Mutational series of a minibinder against a DUF2977 domain-containing protein

The target was a DUF2977 domain-containing protein, or possibly one domain of it. Its site comprised a long C-terminal helix and neighbouring loops and strand residues.

Target sequence: MDNTSRVYIKTDDQGRIIRCEGEYTLPSNLDGWVLIEEGPPCDRLNLAQTHYFGGGLCTDDGIPRYKLEDVQAVARTDEEIEADRAALPKPGLSGLTARVEALEEITAAIERGLST

Starting binder, 91 residues in three helices: RTLLEQVDDSSRELDIDFRQYNRTMALFRGRPAIIEAEIALEVLESKHLPAFQSLVARVREPELKEAARRFLTFTQRVQAATEAWLARERS

Predicted complex (target, then binder):
Amino acid sequence: MDNTSRVYIKTDDQGRIIRCEGEYTLPSNLDGWVLIEEGPPCDRLNLAQTHYFGGGLCTDDGIPRYKLEDVQAVARTDEEIEADRAALPKPGLSGLTARVEALEEITAAIERGLST
Amino acid sequence: RTLLEQVDDSSRELDIDFRQYNRTMALFRGRPAIIEAEIALEVLESKHLPAFQSLVARVREPELKEAARRFLTFTQRVQAATEAWLARERS
């Protein structure tokens, strides 16, 4: 009866939602996190990091789709998203190389972890 | 968009999705982990693998092509590790 699942989000300094975690993935320290929903356990709330926001927390190019207003997640406007997109740094080969190197290092750690 | 920009866009999407997956898989086991791994495989198969396969085929500049190949190889490694893990969990 009283078992509930919680969804917490974290914002950047502009109020854009940059992380979302559900009951199964809640951080051990919730300082600085905001509770935005609590209700009966379900995949949407328990695995909120992938299930809470339809279409994902970010656009395909990594721009937050949502902002926090009055402890609620609110969809950002197309104009807000386009302004962020226009401000993205121009891509460069060295940055891409650094990105893939970082991912490759994490994969090795995951492969070891998943094999246990 | 240039091919450089396309590789940047696709690899940014991959980075976001993978770091979310990595965080989730580090934290839990059992049915929630199986669900997340199945979702990750669907995303890899429907979005990331096709994107990098296409980019590797289309990029001609050697250094950018090599970067795209490394992203594709990374994506394939995550897929293989996830498939192997699911096979063990289901058996």
């Amino acid at each position: 009866m009283d078992n509930t699942s919680r969804v917490y989000i974290k914002t950047d300094d502009q109020g854009r939602i940059i992380r979302c975690e559900g009951e199964y993935t809640l951080p051990s320290n919730l300082d600085g996190w905001v509770l935005i929903e609590e209700g009966p356990p379900c995949d949407r709330l328990n695995l909120a990091q992938t299930h809470y926001f339809g279409g994902g927390l970010c656009t395909d190019d990594g721009i937050p789709r949502y902002k926090l207003e009055d402890v609620q997640a609110v969809a950002r406007t197309d104009e807000e998203i386009e302004a962020d997109r226009a401000a993205l740094p121009k891509p460069g080969l060295s940055g891409l190389t650094a990105r893939v190197e970082a991912l490759e290092e994490i994969t090795a750690a995951i492969e070891r972890g998943l094999s246990t | 968009r240039t091919l450089l920009e396309q590789v940047d866009d696709s690899s940014r999407e991959l980075d976001i999705d993978f770091r979310q997956y990595n965080r989730t898989m580090a934290l839990f086991r059992g049915r929630p982990a199986i669900i997340e791994a199945e979702i990750a495989l669907e995303v890899l198969e429907s979005k990331h693998l096709p994107a990098f396969q296409s980019l590797v085929a289309r990029v001609r500049e050697p250094e950018l092509k090599e970067a795209a190949r490394r992203f594709l190889t990374f994506t394939q490694r995550v897929q293989a590790a996830t498939e192997a893990w699911l096979a063990r969990e289901r058996s």

All structures and binding outcomes came from prediction, and none was measured. Each mutant was built on and compared with the working design, the best so far. Mutated positions are the binder's, and their contact partners are the target's.

1. Arg12→Asn/Phe74→Thr replaced an arginine lying against target Asp61, near Arg99, and a ring resting on Leu103 and Thr107. Predicted binding was far weaker than that of the starting design, which was retained. No reliable pose emerged, and the effects of the two mutations could not be separated.

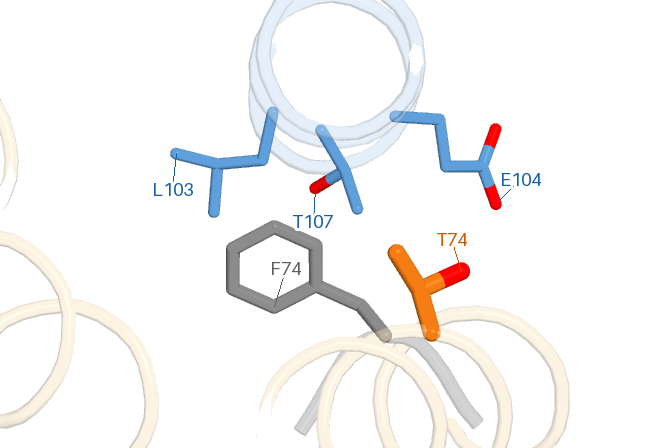
Phe74→Thr is overlaid on the earlier pose, with the old side chain gray, the new one orange and target Leu103, Glu104 and Thr107 blue. In every panel, a dashed line is a polar contact in that particular model; a bond that most other predictions lack is treated as absent in the text.

2. Arg77→Lys changed a helix 3 residue that touched target Thr107 and formed a salt bridge with Glu111. According to the prediction, the mutant held the target about equally well, and it was not adopted. Lysine found no stable partner, suggesting that the bridge itself was dispensable.

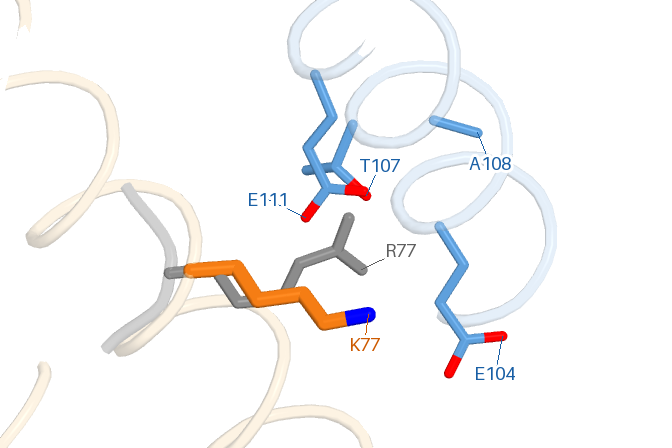
Arg77→Lys is shown with target Thr107 and Glu111.

3. Asn22→Met/Glu63→Pro altered residues touching target Ile110 and Leu93, respectively. The mutant was expected to bind much as before and was set aside. Both replacements kept the same partners, so these contacts apparently tolerated quite different side chains.

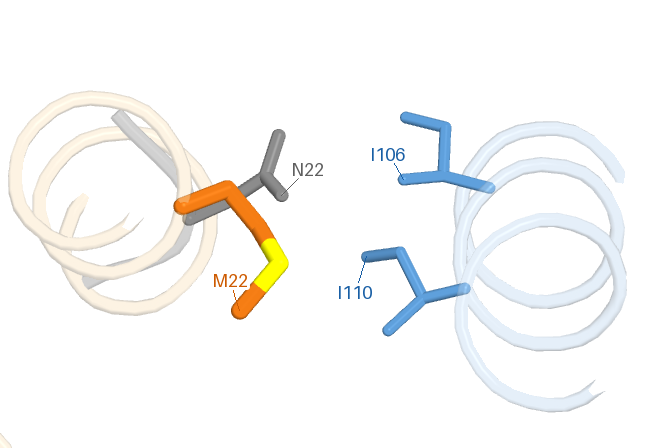
Asn22→Met is shown with target Ile106 and Ile110.

4. Glu13→Ala removed a helix 1 carboxylate lying against target Asp60. The model expected binding to rise sharply, and this became the working design. Ala13 touched Asp61, while binder Lys47 reached target Asp60 and binder Arg12 shifted from target Arg99 toward Leu88. Relief of repulsion at this acidic loop was the likely cause.

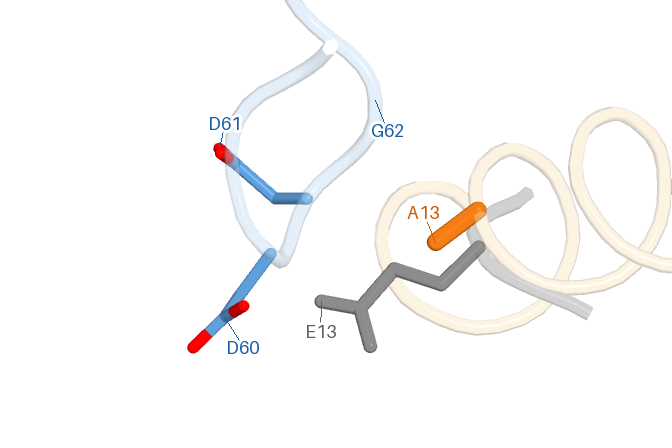
Glu13→Ala is shown with target Asp60, Asp61 and Gly62.

5. Glu63→Tyr/Arg70→Trp replaced a glutamate on target Leu93 and an arginine that touched Val100 and paired with Glu104. In silico, affinity declined steeply, and the mutant was dropped. Tyr63 stayed on Leu93, and Trp70 covered Val100, Leu103 and Glu104. The added aromatic surface may not have repaid the lost salt bridge, although neither mutation was tested alone.

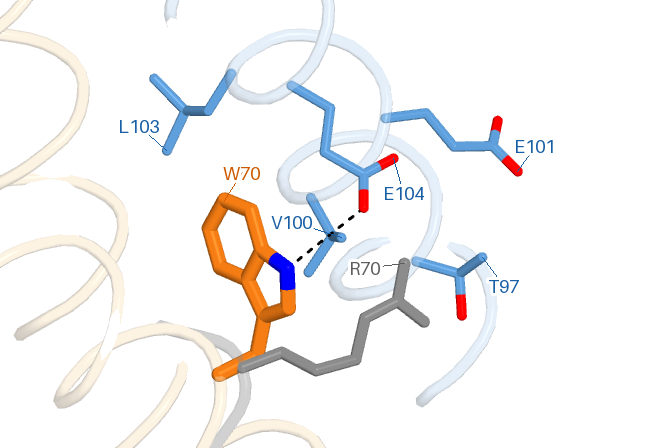
Arg70→Trp is shown with target Val100, Leu103 and Glu104.

6. Leu4→Tyr/Leu64→Val changed one leucine on target Pro91 and another that grazed Leu93 and Leu96. The computed call was weaker binding, and both leucines stayed. Tyr4 contacted Pro91, Gly92 and Leu96 and hydrogen-bonded to the Gly92 and Leu93 backbone, while Val64 met Leu96. These gains did not explain the decline, though binder Asp8, Asp15 and Ile16 lost contacts.

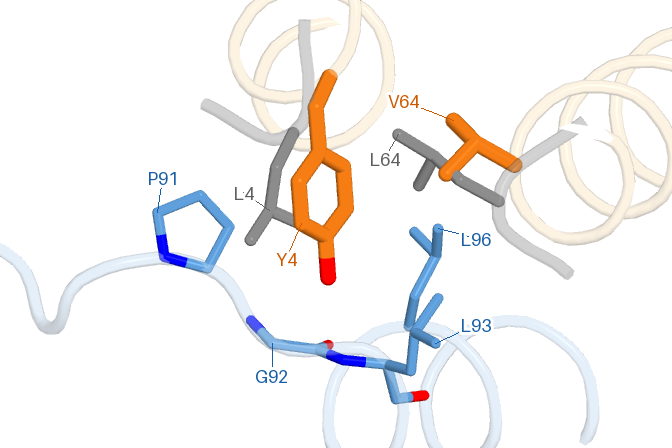
Leu4→Tyr/Leu64→Val is shown with target Pro91, Gly92, Leu93 and Leu96.

7. Arg23→Gln/Phe71→Val replaced an arginine beside target Arg19, salt-bridged to Glu21, and a ring seated among Leu96, Arg99, Val100 and Leu103. Modelled binding was far weaker than that of the working design, which stood. Gln23 only brushed Arg19, Val71 kept just Val100 and Leu103, and helix 1 lost hydrogen bonds to Arg99. Lost charge pairing, reduced packing or both could have been responsible.

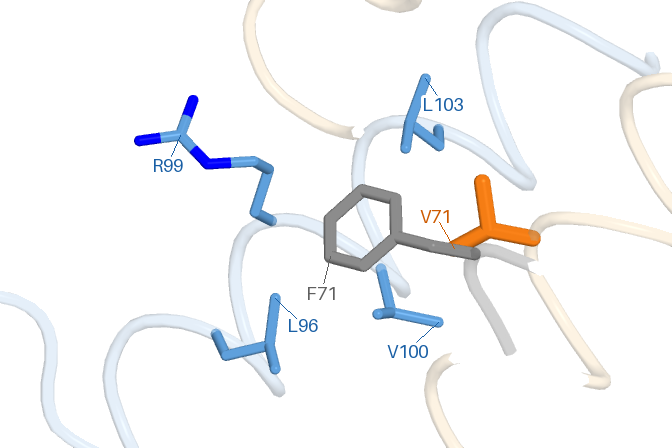
Phe71→Val is shown with target Leu96, Arg99, Val100 and Leu103.

8. Phe74→Val/Arg77→Leu altered the ring on target Leu103 and Thr107 and the arginine paired with Glu111. The prediction made the mutant much worse at holding the target, and it was discarded. Val74 touched Val100, Leu103 and Glu104, while Leu77 scarcely reached Thr107. Since lysine had been tolerated at 77, losing the positive charge may have mattered more than losing the bridge.

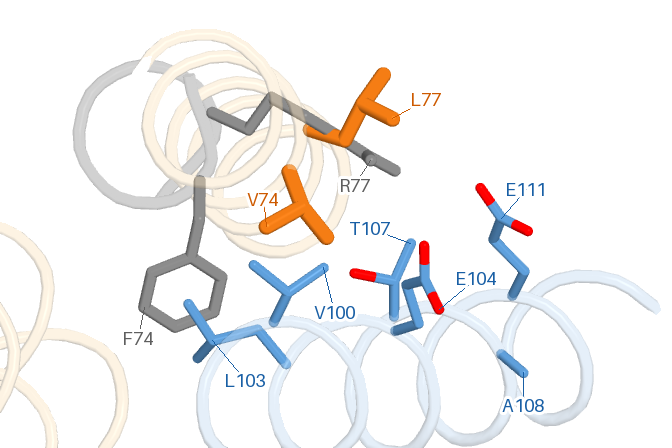
Phe74→Val/Arg77→Leu is shown with target Leu103, Glu104, Thr107 and Glu111.

9. Phe18→Leu/Phe74→Val replaced one ring on target Leu103, Ile106 and Ile110 and another on Leu103 and Thr107. The mutant was predicted to bind more avidly, and both mutations were carried forward. Leu18 touched Leu103, and Val74 touched Leu103 and Glu104. Binder Tyr21, Arg77 and Val78 gained packing on the target helix, perhaps because smaller neighbours let it settle differently. Val74 also occurred in mutant 8, so the outcome appeared to depend on the accompanying mutation.

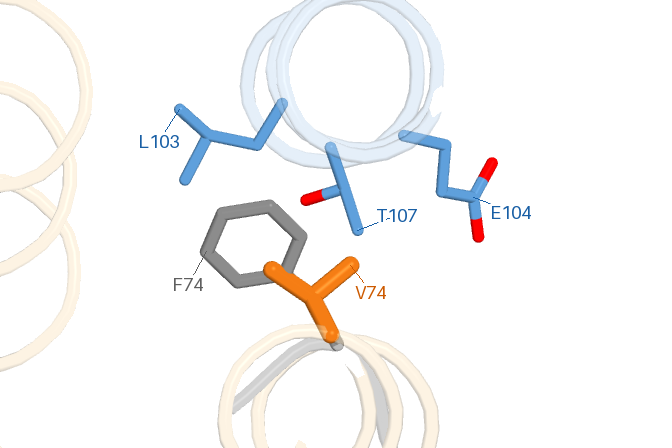
Phe74→Val is shown with target Leu103, Glu104 and Thr107.

10. Arg12→Gly/Ile35→Gln changed an arginine that touched target Leu88 and hydrogen-bonded to the Asp61 backbone, and an isoleucine on Leu47. The model expected a large fall in binding, and neither mutation was kept. Gly12 only grazed Arg99, and Gln35 had no lasting partner. Either loss, or glycine's poor helix propensity, could have contributed.

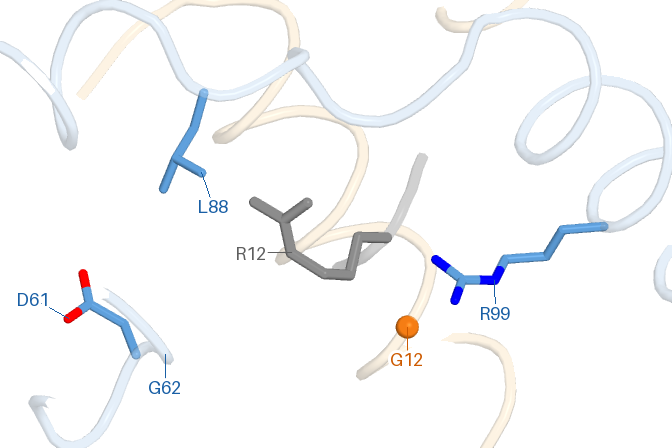
Arg12→Gly is shown with target Asp61, Leu88 and Arg99.

11. Ala67→Leu enlarged a helix 3 residue that scarcely reached target Leu93 and Val100. In silico, affinity was on par with the working design, and alanine stayed. Leucine lay against Leu93, Leu96 and Thr97, but this extra packing apparently offered little net benefit.

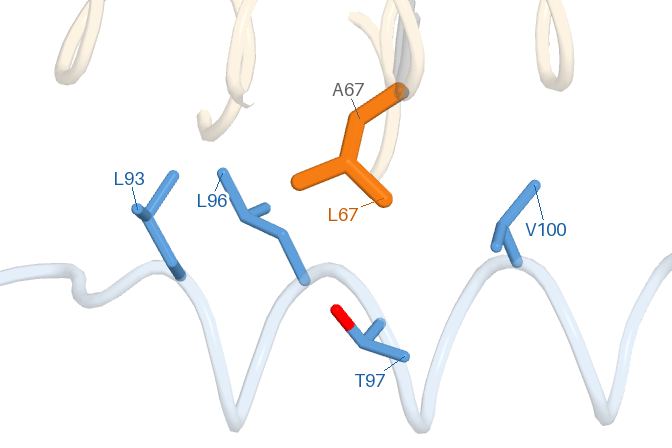
Ala67→Leu is shown with target Leu93, Leu96 and Thr97.

12. Arg29→Ala/Arg88→Pro replaced a loop arginine without a stable partner and a helix 3 arginine hydrogen-bonded to the target Leu114 backbone. The computed call was much weaker binding, and the mutant was dropped. Neither new residue engaged the target steadily. Proline removed the hydrogen bond and may have disturbed the helix end, though a role for Ala29 was not excluded.

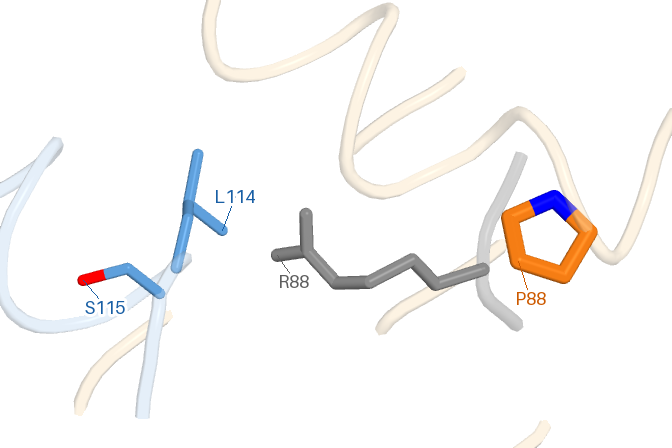
Arg88→Pro is shown with target Leu114 and Ser115.

13. Asp9→Tyr/Arg19→Trp altered helix 1 residues touching target Asp61 and Ile106, respectively. Predicted binding was far weaker than that of the working design, which was retained. Tyr9 only skimmed Asp60 and Pro91, and binder Trp19 lay on the target's own Arg19. Binder Asp8 and Arg12 lost hydrogen bonds, suggesting that the added bulk cost more than any relief of repulsion at Asp61 gained.

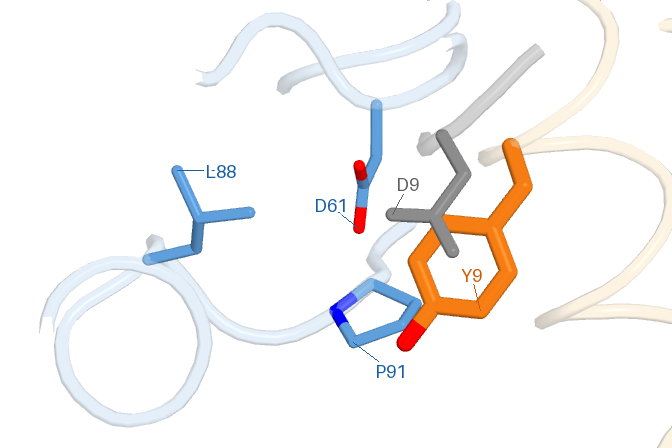
Asp9→Tyr is shown with target Asp61, Leu88 and Pro91.

14. Arg12→Ala truncated the side chain spanning the target Asp61 backbone and Leu88. According to the prediction, the mutant held the target far less well, and arginine stayed. Ala12 touched Asp61 without the hydrogen bond. This single mutation implied that arginine's reach and donor groups mattered, consistent with the asparagine and glycine mutants.

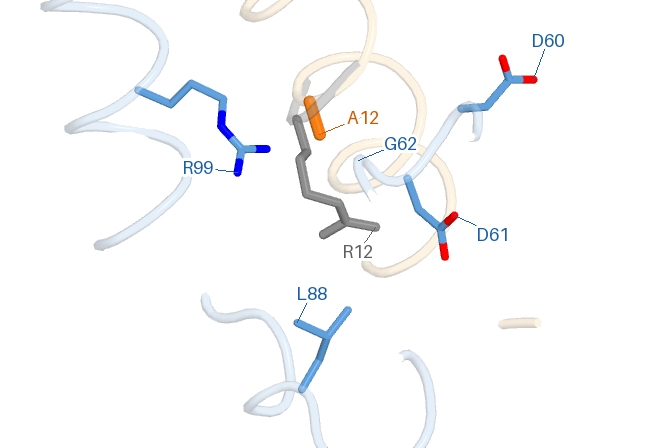
Arg12→Ala is shown with target Asp61, Gly62 and Leu88.

15. Arg31→Tyr/Val78→Met changed an arginine salt-bridged to target Asp43 and a valine on Thr107 and Ile110. The mutant was expected to bind far less avidly and was set aside. Tyr31 made no stable contact, Met78 lay on Leu103 and Thr107, and the binder shifted on the target. The lost bridge or crowding by methionine may have been responsible.

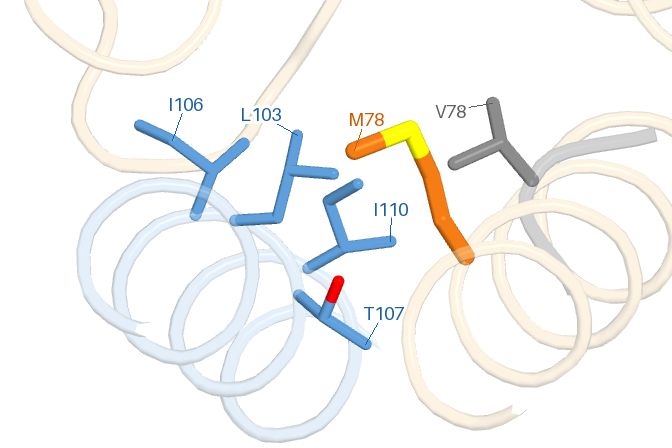
Val78→Met is shown with target Leu103, Thr107 and Ile110.

16. Leu27→Lys/Phe28→Leu altered the end of helix 1, on target Thr25, and the next loop residue, on Tyr24, Thr25 and Leu47. The model expected binding to rise, and this became the working design. Both positions kept their partners, so their contacts did not explain the gain. A new hydrogen bond from binder Gln20 to target Glu21 may have helped.

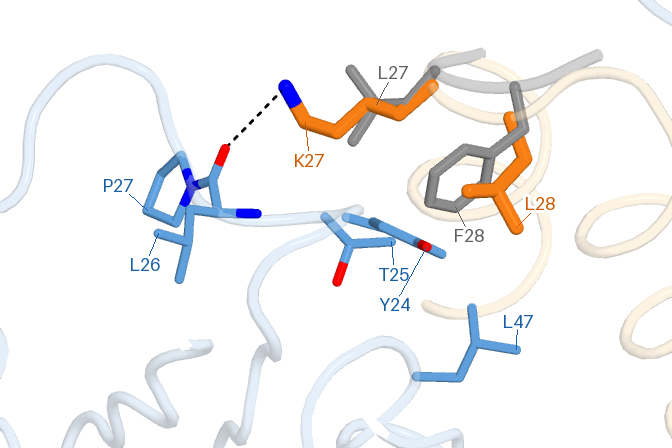
Leu27→Lys/Phe28→Leu is shown with target Tyr24, Thr25 and Leu47.

17. Asp8→Arg reversed the charge of a residue that touched target Pro91 and Leu96 and formed a salt bridge with Arg99. In silico, affinity was about unchanged, and aspartate stayed. Arg8 lay on Leu88 and Pro91, bonded to the Pro89 backbone and kept a backbone hydrogen bond with Arg99, plausibly offsetting the lost bridge.

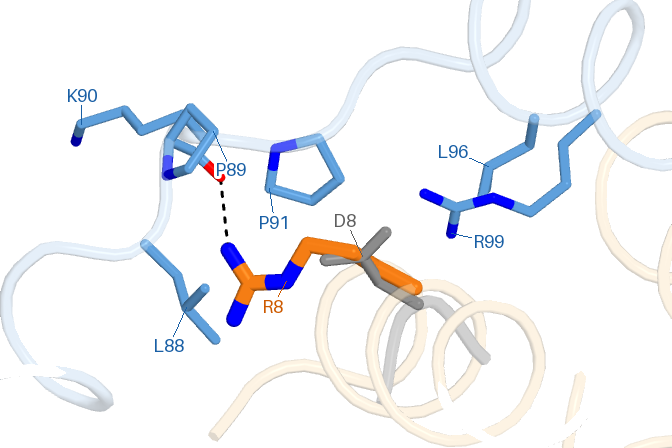
Asp8→Arg is shown with target Leu88, Pro89, Pro91 and Arg99.

18. Phe71→Met replaced the ring against target Arg99, Val100 and Leu103. The computed call was no clear difference, and phenylalanine stayed. Methionine contacted Leu96, Val100 and Leu103, suggesting that a long nonpolar side chain could stand in for the ring.

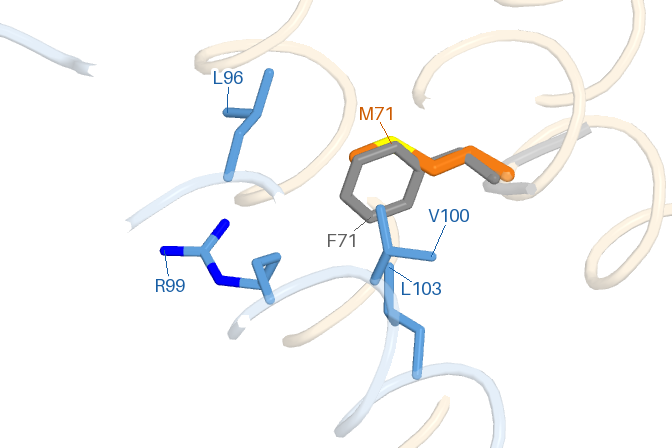
Phe71→Met is shown with target Leu96, Val100 and Leu103.

The best design was mutant 16, carrying Glu13→Ala/Phe18→Leu/Leu27→Lys/Phe28→Leu/Phe74→Val. Its predicted binding was far stronger than that of the starting binder, and its interface was modelled with confidence.

Final sequence: RTLLEQVDDSSRALDIDLRQYNRTMAKLRGRPAIIEAEIALEVLESKHLPAFQSLVARVREPELKEAARRFLTVTQRVQAATEAWLARERS

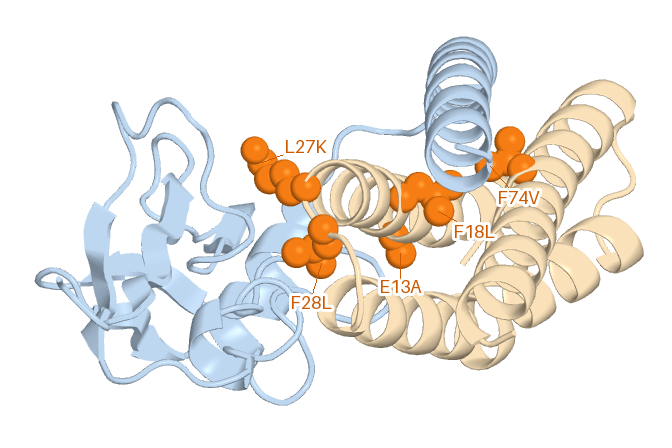
The final complex is shown with the target pale blue, the binder pale orange and side chains differing from the start as orange spheres.

The predictions most clearly favored a small, uncharged residue at binder position 13, facing target Asp60 and Asp61, and arginine at 12, reaching that loop's backbone. Along the target helix, they favored phenylalanine or methionine at 71 and modest aliphatic side chains in binder Leu18, Val74 and Val78. Binder Lys27, Leu28 and Ile35 suited the patch formed by target Tyr24, Thr25 and Leu47. The preferred designs also kept arginines at 23, 31 and 70 opposite target carboxylates, a positive charge at 77, and Arg88 against the target backbone. Apart from the single mutations at 12, 13, 71 and 77, this evidence came from paired changes and was less certain.

The predictions argued against glutamate at 13 and against shortening Arg12. Mutants that traded arginines for aromatic rings or placed proline at 88 also fared poorly, and added contacts alone, as at 67, did not ensure stronger predicted binding.